# Mutating a nanobody against a colicin D immunity protein domain

The target was a colicin D immunity protein domain-containing protein from Mycobacteriales.

Target sequence: MMADGRADVSRMLAVYEPLLRAFVSGELSADNFEAAYLAKFKQDRSQVPGPEFEVLDGLFADVDDYVADAVLRERAGGLDAEQLRDRARAAYTRLYESRPGPGRV

Starting nanobody, numbered sequentially along the chain: DVQLQASGGGSVQAGGSLRLSCVASQNIENLFRMGWYRQVPGSQRERVALILDDRTFYAGSVEGRFTISRDNAKNSIYLQMNNLKPEDSAVYYCRAYLDHFYWGQGTQVTVSS

A model of the two together, with the target as the first chain:
């Protein structure tokens, strides 16, 4: 495969890293993360196929499952803020943390 | 609210072709994300093809063999499946995103060796 493929993946991942980091660290609320992630995913022209994109696309589906209103969530199902943060943390670890074997987390 | 109706499944021998169709109840130009998923018994649904605006993405196992397309005039998306293999046998579902995700009913694809 061409070297451009690896550079394209790195460019895609760089687009999302600051947003995921801010949410995982707690700097960003779930509501603000939802709005920002949906907008970024929809407008992102750097997306390329591969296992990294599958992680980002899976997180898009998780964001869609997030329901802020507890009454609505009790009736219709969905993720609460902490469950969404857990999904984002798993995505962040998979995409950005370079370490051998099972992590220290 | 979006209604999706998938059709076009059936039985074929390996190497054959099928074309799946999914008709939406509203203008598909308003739908951001549309895709095809498949499920074999005992497994979770997996995405095989995705169309985002003018871009298409495929699972590695189907790339080069499957083509997703849309026809705005018919409010439809399609999955052209060529060179089918027994491992492509599954129930196929279409899915679209507008304000949240909507699923169509499944259509069975069976590929005999």
């Amino acid at each position: 495969m061409m070297a451009d493929g690896r550079a394209d993946v790195s460019r895609m991942l760089a687009v999302y890293e600051p947003l995921l980091r801010a949410f995982v660290s707690g700097e960003l609320s779930a509501d603000n993360f939802e709005a920002a992630y949906l907008a970024k995913f929809k407008q992102d022209r750097s997306q390329v196929p591969g296992p990294e994109f599958e992680v980002l696309d899976g997180l898009f589906a998780d964001v869609d499952d997030y329901v802020a209103d507890a009454v609505l969530r009790e009736r219709a199902g969905g993720l609460d803020a902490e469950q969404l943060r857990d999904r984002a943390r798993a995505a962040y670890t998979r995409l950005y943390e370079s370490r051998p074997g099972p992590g220290r987390v | 609210d979006v209604q999706l109706q998938a059709s076009g499944g059936g039985s074929v021998q390996a190497g054959g072709s099928l074309r799946l169709s999914c008709v939406a109840s509203q203008n598909i130009e308003n739908l951001f994300r549309m895709g095809w998923y498949r499920q074999v018994p005992g497994s979770q649904r997996e995405r095989v093809a995705l169309i985002l605006d003018d871009r298409t993405f495929y699972a590695g196992s189907v790339e080069g063999r499957f083509t997703i397309s849309r026809d705005n005039a018919k409010n439809s998306i399609y999955l052209q499946m060529n060179n089918l293999k027994p491992e492509d046998s599954a129930v196929y579902y279409c899915r679209a995103y507008l304000d949240h995700f909507y699923w169509g009913q499944g259509t069975q694809v069976t590929v005999s060796s």

All structures and binding outcomes here are computed predictions, not assay results.

## Round 1: R33->Q

The nanobody's R33, in CDR1, formed a salt bridge with target D57 and lay against F60. Glutamine greatly improved predicted binding, and this became the working design. Q33 hydrogen-bonded to D57 instead. A smaller, neutral side chain may suit this spot because the acid sits beside an aromatic surface, where burying a charge is costly.

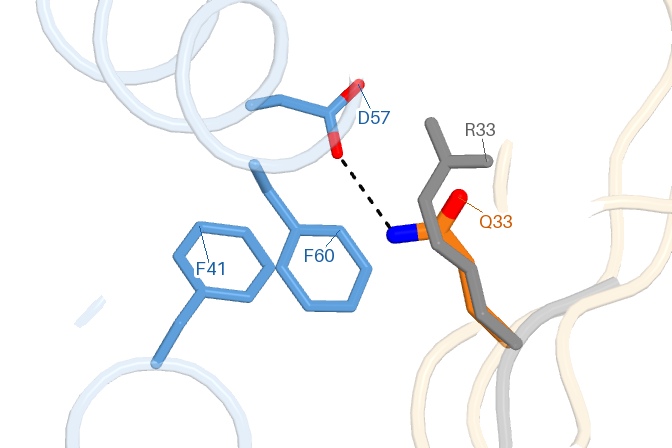
R33->Q near target F41, D57 and F60, with the old side chain gray, the new one orange and target residues blue. Throughout, dashed lines are the polar contacts of just the one model drawn; the description keeps to bonds found in a majority of the models.

## Round 2: F32->E + L98->D + H100->Y

In CDR1, F32 rested on target F41, K42 and F60. In CDR3, L98 grazed target K42 and H100 hydrogen-bonded to D64. The variant underperformed badly in silico and was dropped. It could not be placed reliably on the target. Putting an acid against two phenylalanines is a plausible cause, though the other mutations may have contributed.

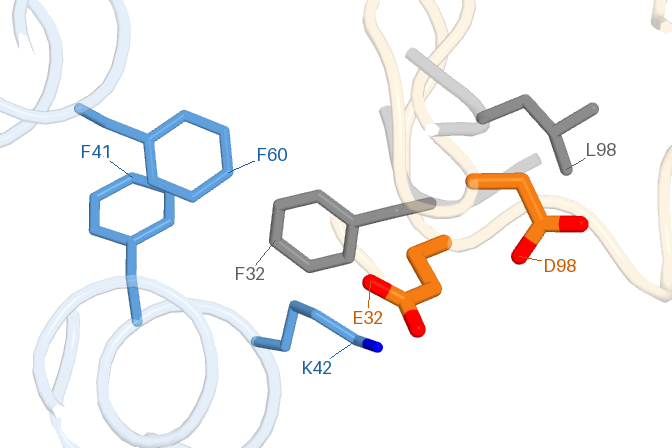
F32->E and L98->D near target F41, K42 and F60.

## Round 3: D53->Q + R95->K + F101->L

CDR2's D53 paired with target R45. In CDR3, R95 brushed target D57 and A61, while F101 covered F60, A61 and D64. Predicted binding was reduced, so the working design stood. Q53 lacked the salt bridge, K95 only skimmed target D57, and L101 no longer reached F60. The cost could not be assigned to any one change.

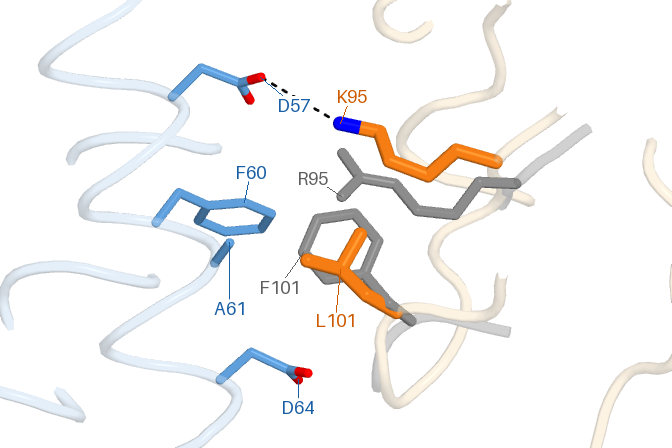
F101->L and R95->K near target D57, F60, A61 and D64.

## Round 4: L98->V + D99->F + F101->Y

Within CDR3, L98 and D99 made glancing contact with target K42 and D64, respectively, and F101 lay on the helix bearing F60. Together the mutations were predicted to be very harmful and were discarded. No dependable binding mode emerged, perhaps because they reshaped the loop.

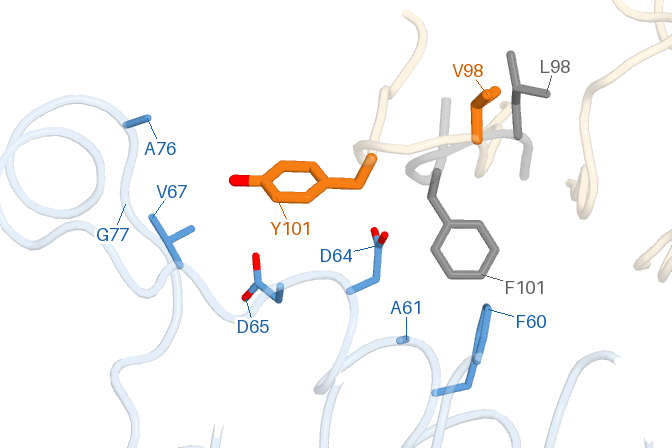
F101->Y and L98->V with target residues including F60, A61 and D64.

## Round 5: Q33->Y + D53->R + D99->N

The nanobody's Q33 hydrogen-bonded to target D57, its D53 paired with target R45, and its D99 grazed target D64. The modelled interaction got stronger, and all three mutations entered the working design.

Y33 kept the hydrogen bond and added packing on target F41, D57 and F60. R53 bonded to the backbone of target K42 and leaned on R45 despite their like charges. N99 remained peripheral, while the nanobody's L52 gained contact with target Q47 and F53. Tyrosine's ring and hydroxyl seem well matched to this partly aromatic, partly acidic patch, but its effect was not isolated.

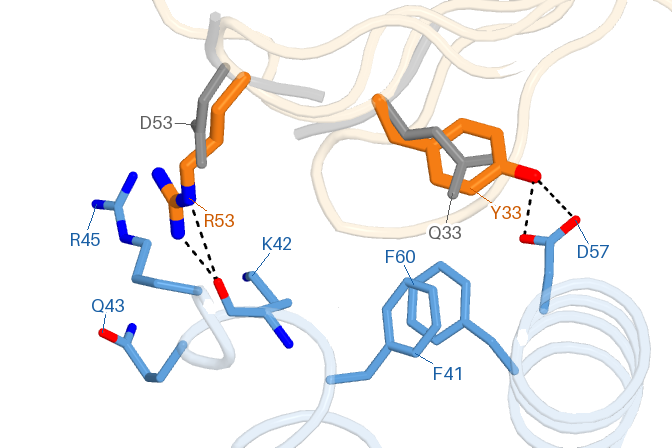
Q33->Y and D53->R near target F41, K42, R45, D57 and F60.

## Round 6: F57->Y

CDR2's F57 sat against the target's Q47, V48 and P49 loop and the helical F53. Tyrosine underperformed in silico and was not kept. It gained a hydrogen bond to the backbone of target Q47, but both it and the nanobody's L52 lost their packing on that residue. The hydroxyl may have disturbed a snug fit.

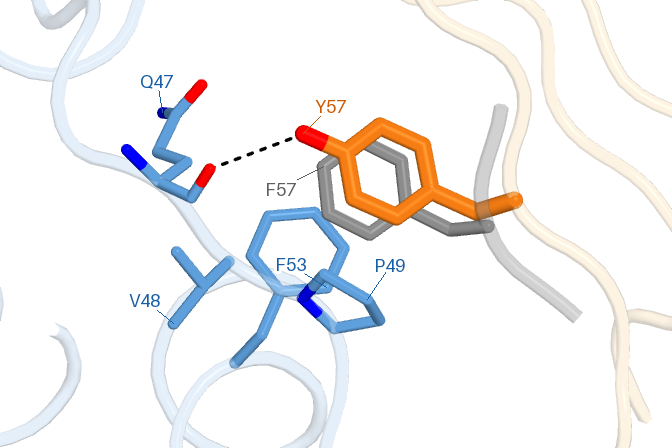
F57->Y near target Q47, V48, P49 and F53.

## Round 7: L50->V + L52->W + R55->S

In CDR2, L50 touched target F53, L52 touched target Q47 and F53, and R55 bonded to the Q47 backbone. Predicted binding fell sharply, and the set was rejected. The model found no convincing complex. Resizing both leucines may have spoiled their fit, and serine was probably too short to replace the arginine.

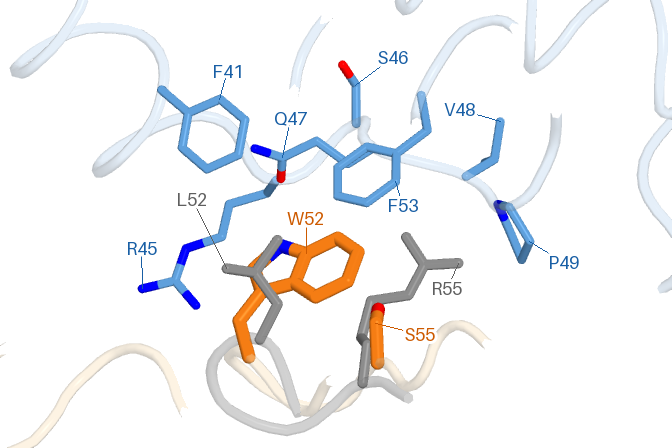
L52->W and R55->S, laid onto the earlier pose, near target R45, Q47 and F53.

## Round 8: F32->W + R53->N

The nanobody's F32 contacted target F41, K42 and F60, while its R53 bonded to the K42 backbone close to target R45. This pair outperformed the working design in silico and replaced it.

W32 kept the old contacts and also reached target L38, and the nanobody's Y97 shifted from K42 to L38. N53 preserved the backbone bond without placing a positive charge beside target R45. Broader packing, relief of repulsion or both could explain the gain.

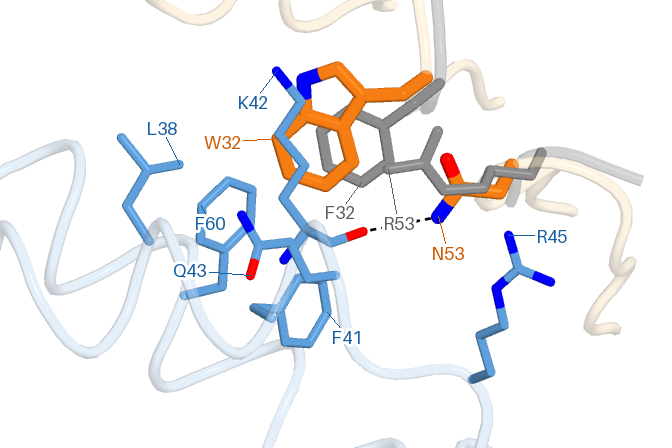
F32->W and R53->N near target L38, F41, K42, R45 and F60.

## Round 9: Y97->A

CDR3's Y97 spanned target L38, F60 and D64. Alanine was predicted to be very harmful, so tyrosine stayed. A97 made no lasting contact, the nanobody's W32 lost target L38, and its R55 came close to the like-charged target R45. The ring probably both covers the target and supports neighboring contacts.

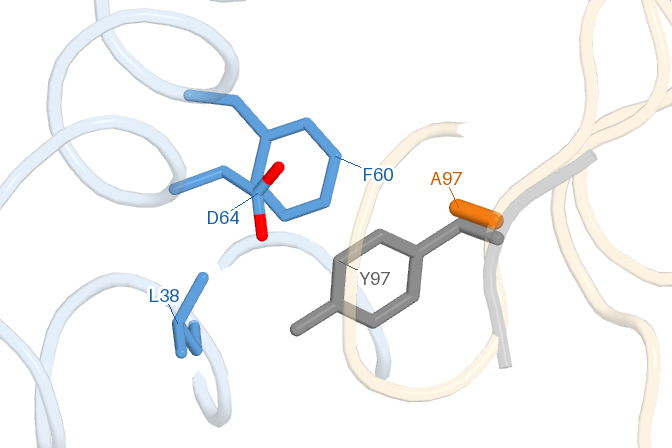
Y97->A near target L38, F60 and D64.

## Round 10: F101->Y

The nanobody's F101 lay across target F60, A61 and D64. With tyrosine there, the modelled interaction got weaker, and the mutation was dropped. Y101 touched the same residues, so the contacts do not explain the loss.

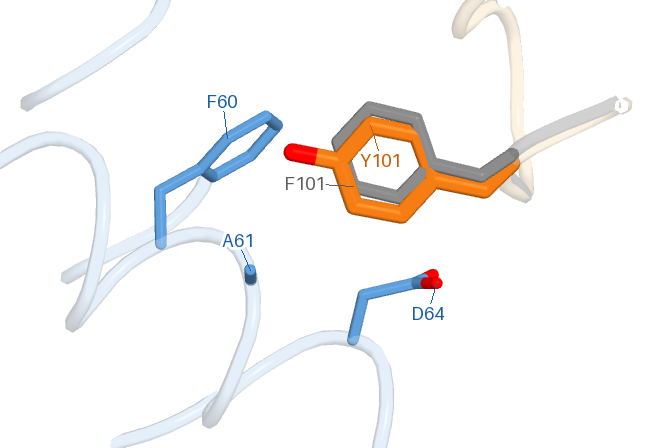
F101->Y near target F60, A61 and D64.

## Round 11: L50->V + L52->Y + F57->Y

These CDR2 residues all met target F53, with L52 also touching F41 and Q47, and F57 covering the Q47 to P49 loop. Predicted binding was greatly reduced, leaving the working design in place. The variant had no reliable pose. F57->Y was already unfavorable alone, and altering both leucines may have disrupted the cluster further.

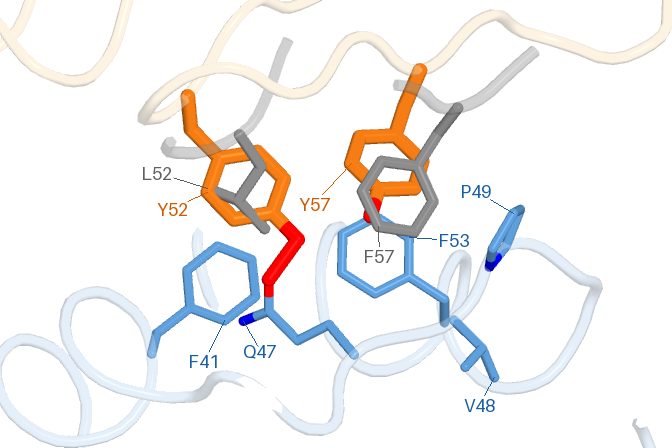
F57->Y and L52->Y near target F41, Q47, V48, P49 and F53.

## Round 12: E29->S + W32->F

In CDR1, E29 had no persistent target contact, whereas W32 touched L38, F41, K42 and F60. The pair was predicted to be harmless but offered no clear gain and was not adopted. S29 stayed out of the interface, and F32 lost only target L38. Either ring seems adequate, which hints that N53 mattered in round 8, although E29->S could have masked a difference.

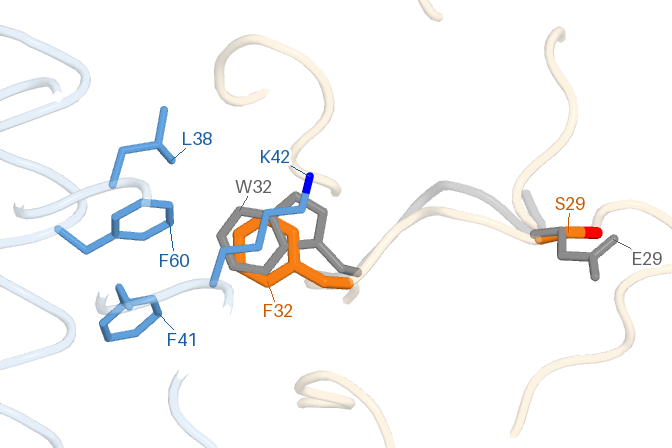
W32->F and E29->S with target L38, F41, K42 and F60.

## Round 13: Y33->D + Y97->F

The nanobody's Y33 packed on target F41, D57 and F60 and hydrogen-bonded to D57, while its Y97 touched L38, F60 and D64. The modelled interaction became much weaker, and both tyrosines were retained. D33 kept only target F60, and F97 only L38. Repulsion between the new aspartate and target D57 is a likely contributor, but the cost of losing Y97's hydroxyl could not be separated out.

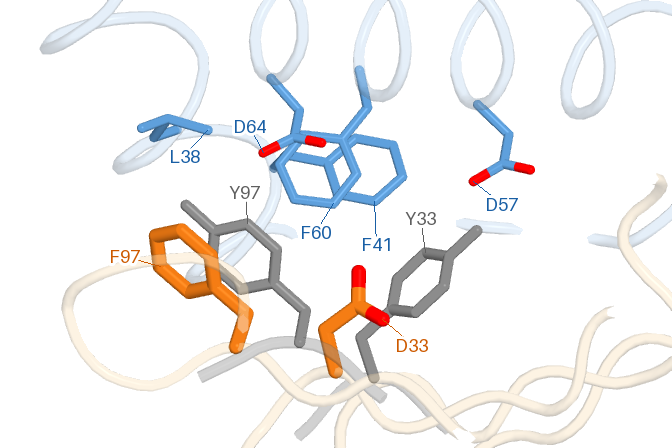
Y33->D and Y97->F near target L38, F41, D57, F60 and D64.

## Round 14: R55->G + F101->I

The nanobody's R55 bonded to the backbone of target R45 and Q47, and its F101 rested on F60, A61 and D64. The variant underperformed by a wide margin in silico and was set aside. Its placement on the target was uncertain. Glycine cannot supply the arginine's side-chain bonds, and the branched isoleucine may also have fitted poorly.

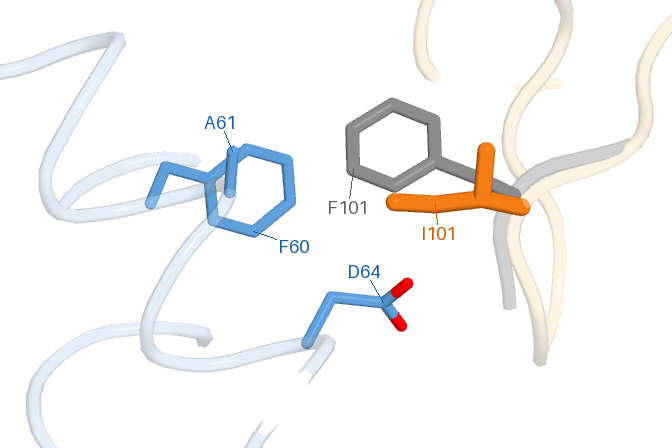
F101->I, laid onto the earlier pose, near target F60, A61 and D64.

## Round 15: R55->W + F57->L + Y97->R

The nanobody's R55 and F57 engaged the target's R45 to P49 loop, and its Y97 lay on L38, F60 and D64. Predicted binding dropped steeply, so none of the mutations was carried forward. W55 and L57 touched only target P49 and F53, and W32 lost L38. R97 kept contact with L38 and F60 and formed a salt bridge with D64, which apparently could not offset the lost grip on the loop.

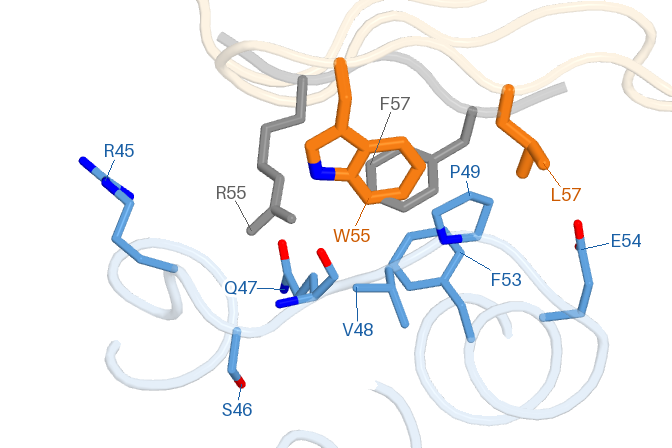
R55->W and F57->L near target R45, Q47, V48, P49 and F53.

## Round 16: F101->S

CDR3's F101 covered target F60, A61 and D64. Serine left predicted binding essentially unchanged, and the working design kept phenylalanine. S101 hydrogen-bonded to target D64 and the nanobody's R95 formed a salt bridge with it, while W32 and Y97 lost target L38. The new polar contacts may have balanced the lost packing.

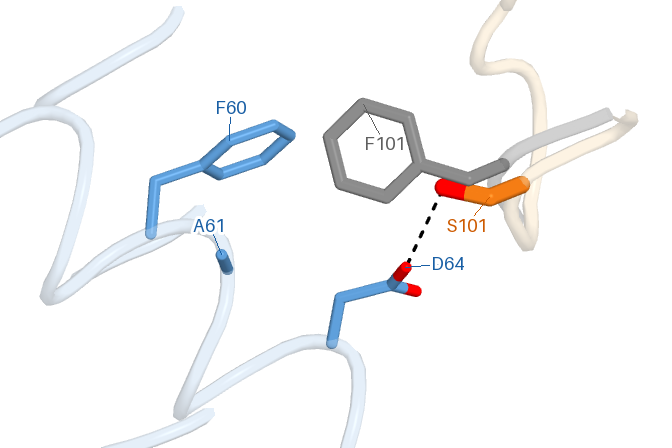
F101->S near target F60, A61 and D64.

## Round 17: Y33->N + L50->D + F101->N

The nanobody's Y33 engaged target F41, D57 and F60, L50 touched target F53, and F101 lay on F60, A61 and D64. The combination was predicted to be severely harmful and was rejected. No credible complex was modelled, plausibly because several nonpolar surfaces disappeared at once and an acid now faced target F53.

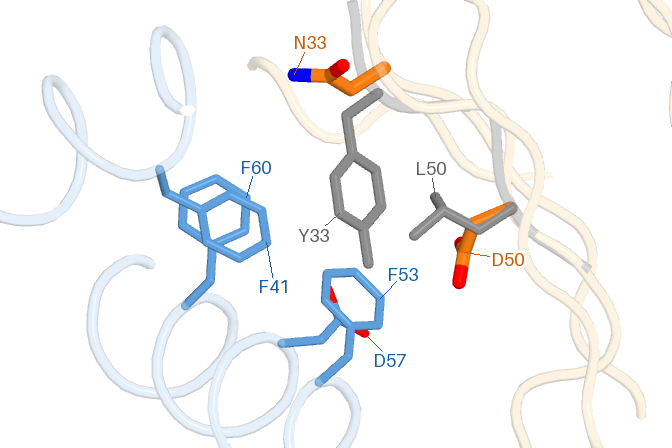
Y33->N and L50->D, laid onto the earlier pose, near target F41, F53, D57 and F60.

## The resulting design

The best design came from round 8 and differed from the start by F32->W + R33->Y + D53->N + D99->N. Its predicted binding was greatly improved, and its interface was modelled with confidence.

Final sequence: DVQLQASGGGSVQAGGSLRLSCVASQNIENLWYMGWYRQVPGSQRERVALILNDRTFYAGSVEGRFTISRDNAKNSIYLQMNNLKPEDSAVYYCRAYLNHFYWGQGTQVTVSS

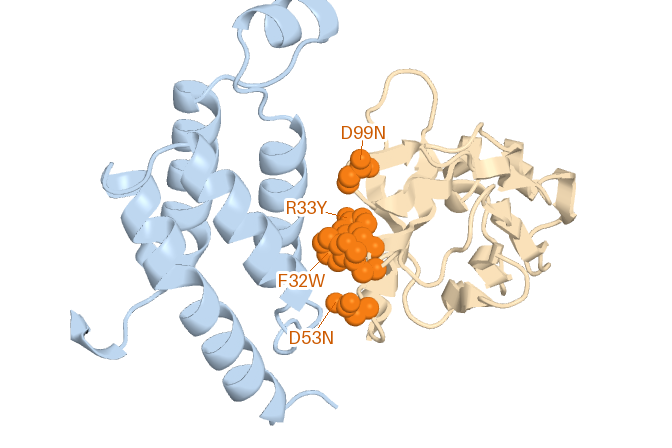
The final complex, with the target pale blue, the nanobody pale orange and side chains that differ from the start as orange spheres.

## What this target wants

The predictions favor aromatic cover over the target's L38, F41 and F60. On the nanobody, that means W or F at 32, tyrosine at 97 and a neutral hydrogen-bonding residue at 33, with tyrosine there in the best design.

Around target F53 and the neighboring loop, they favor keeping the nanobody's L50, L52 and F57, with N53 and R55 bonding to target backbone. Framework R47, never mutated, paired with target E54 and D57. Near target D64, the nanobody's H100 supplied a hydrogen bond, and position 101 accepted phenylalanine or serine.

The predictions argue against alanine at 97 and tyrosine at 57 or 101. On evidence from combined mutations only, they also disfavor acids at 32, 33 or 50, resizing the CDR2 leucines and replacing R55.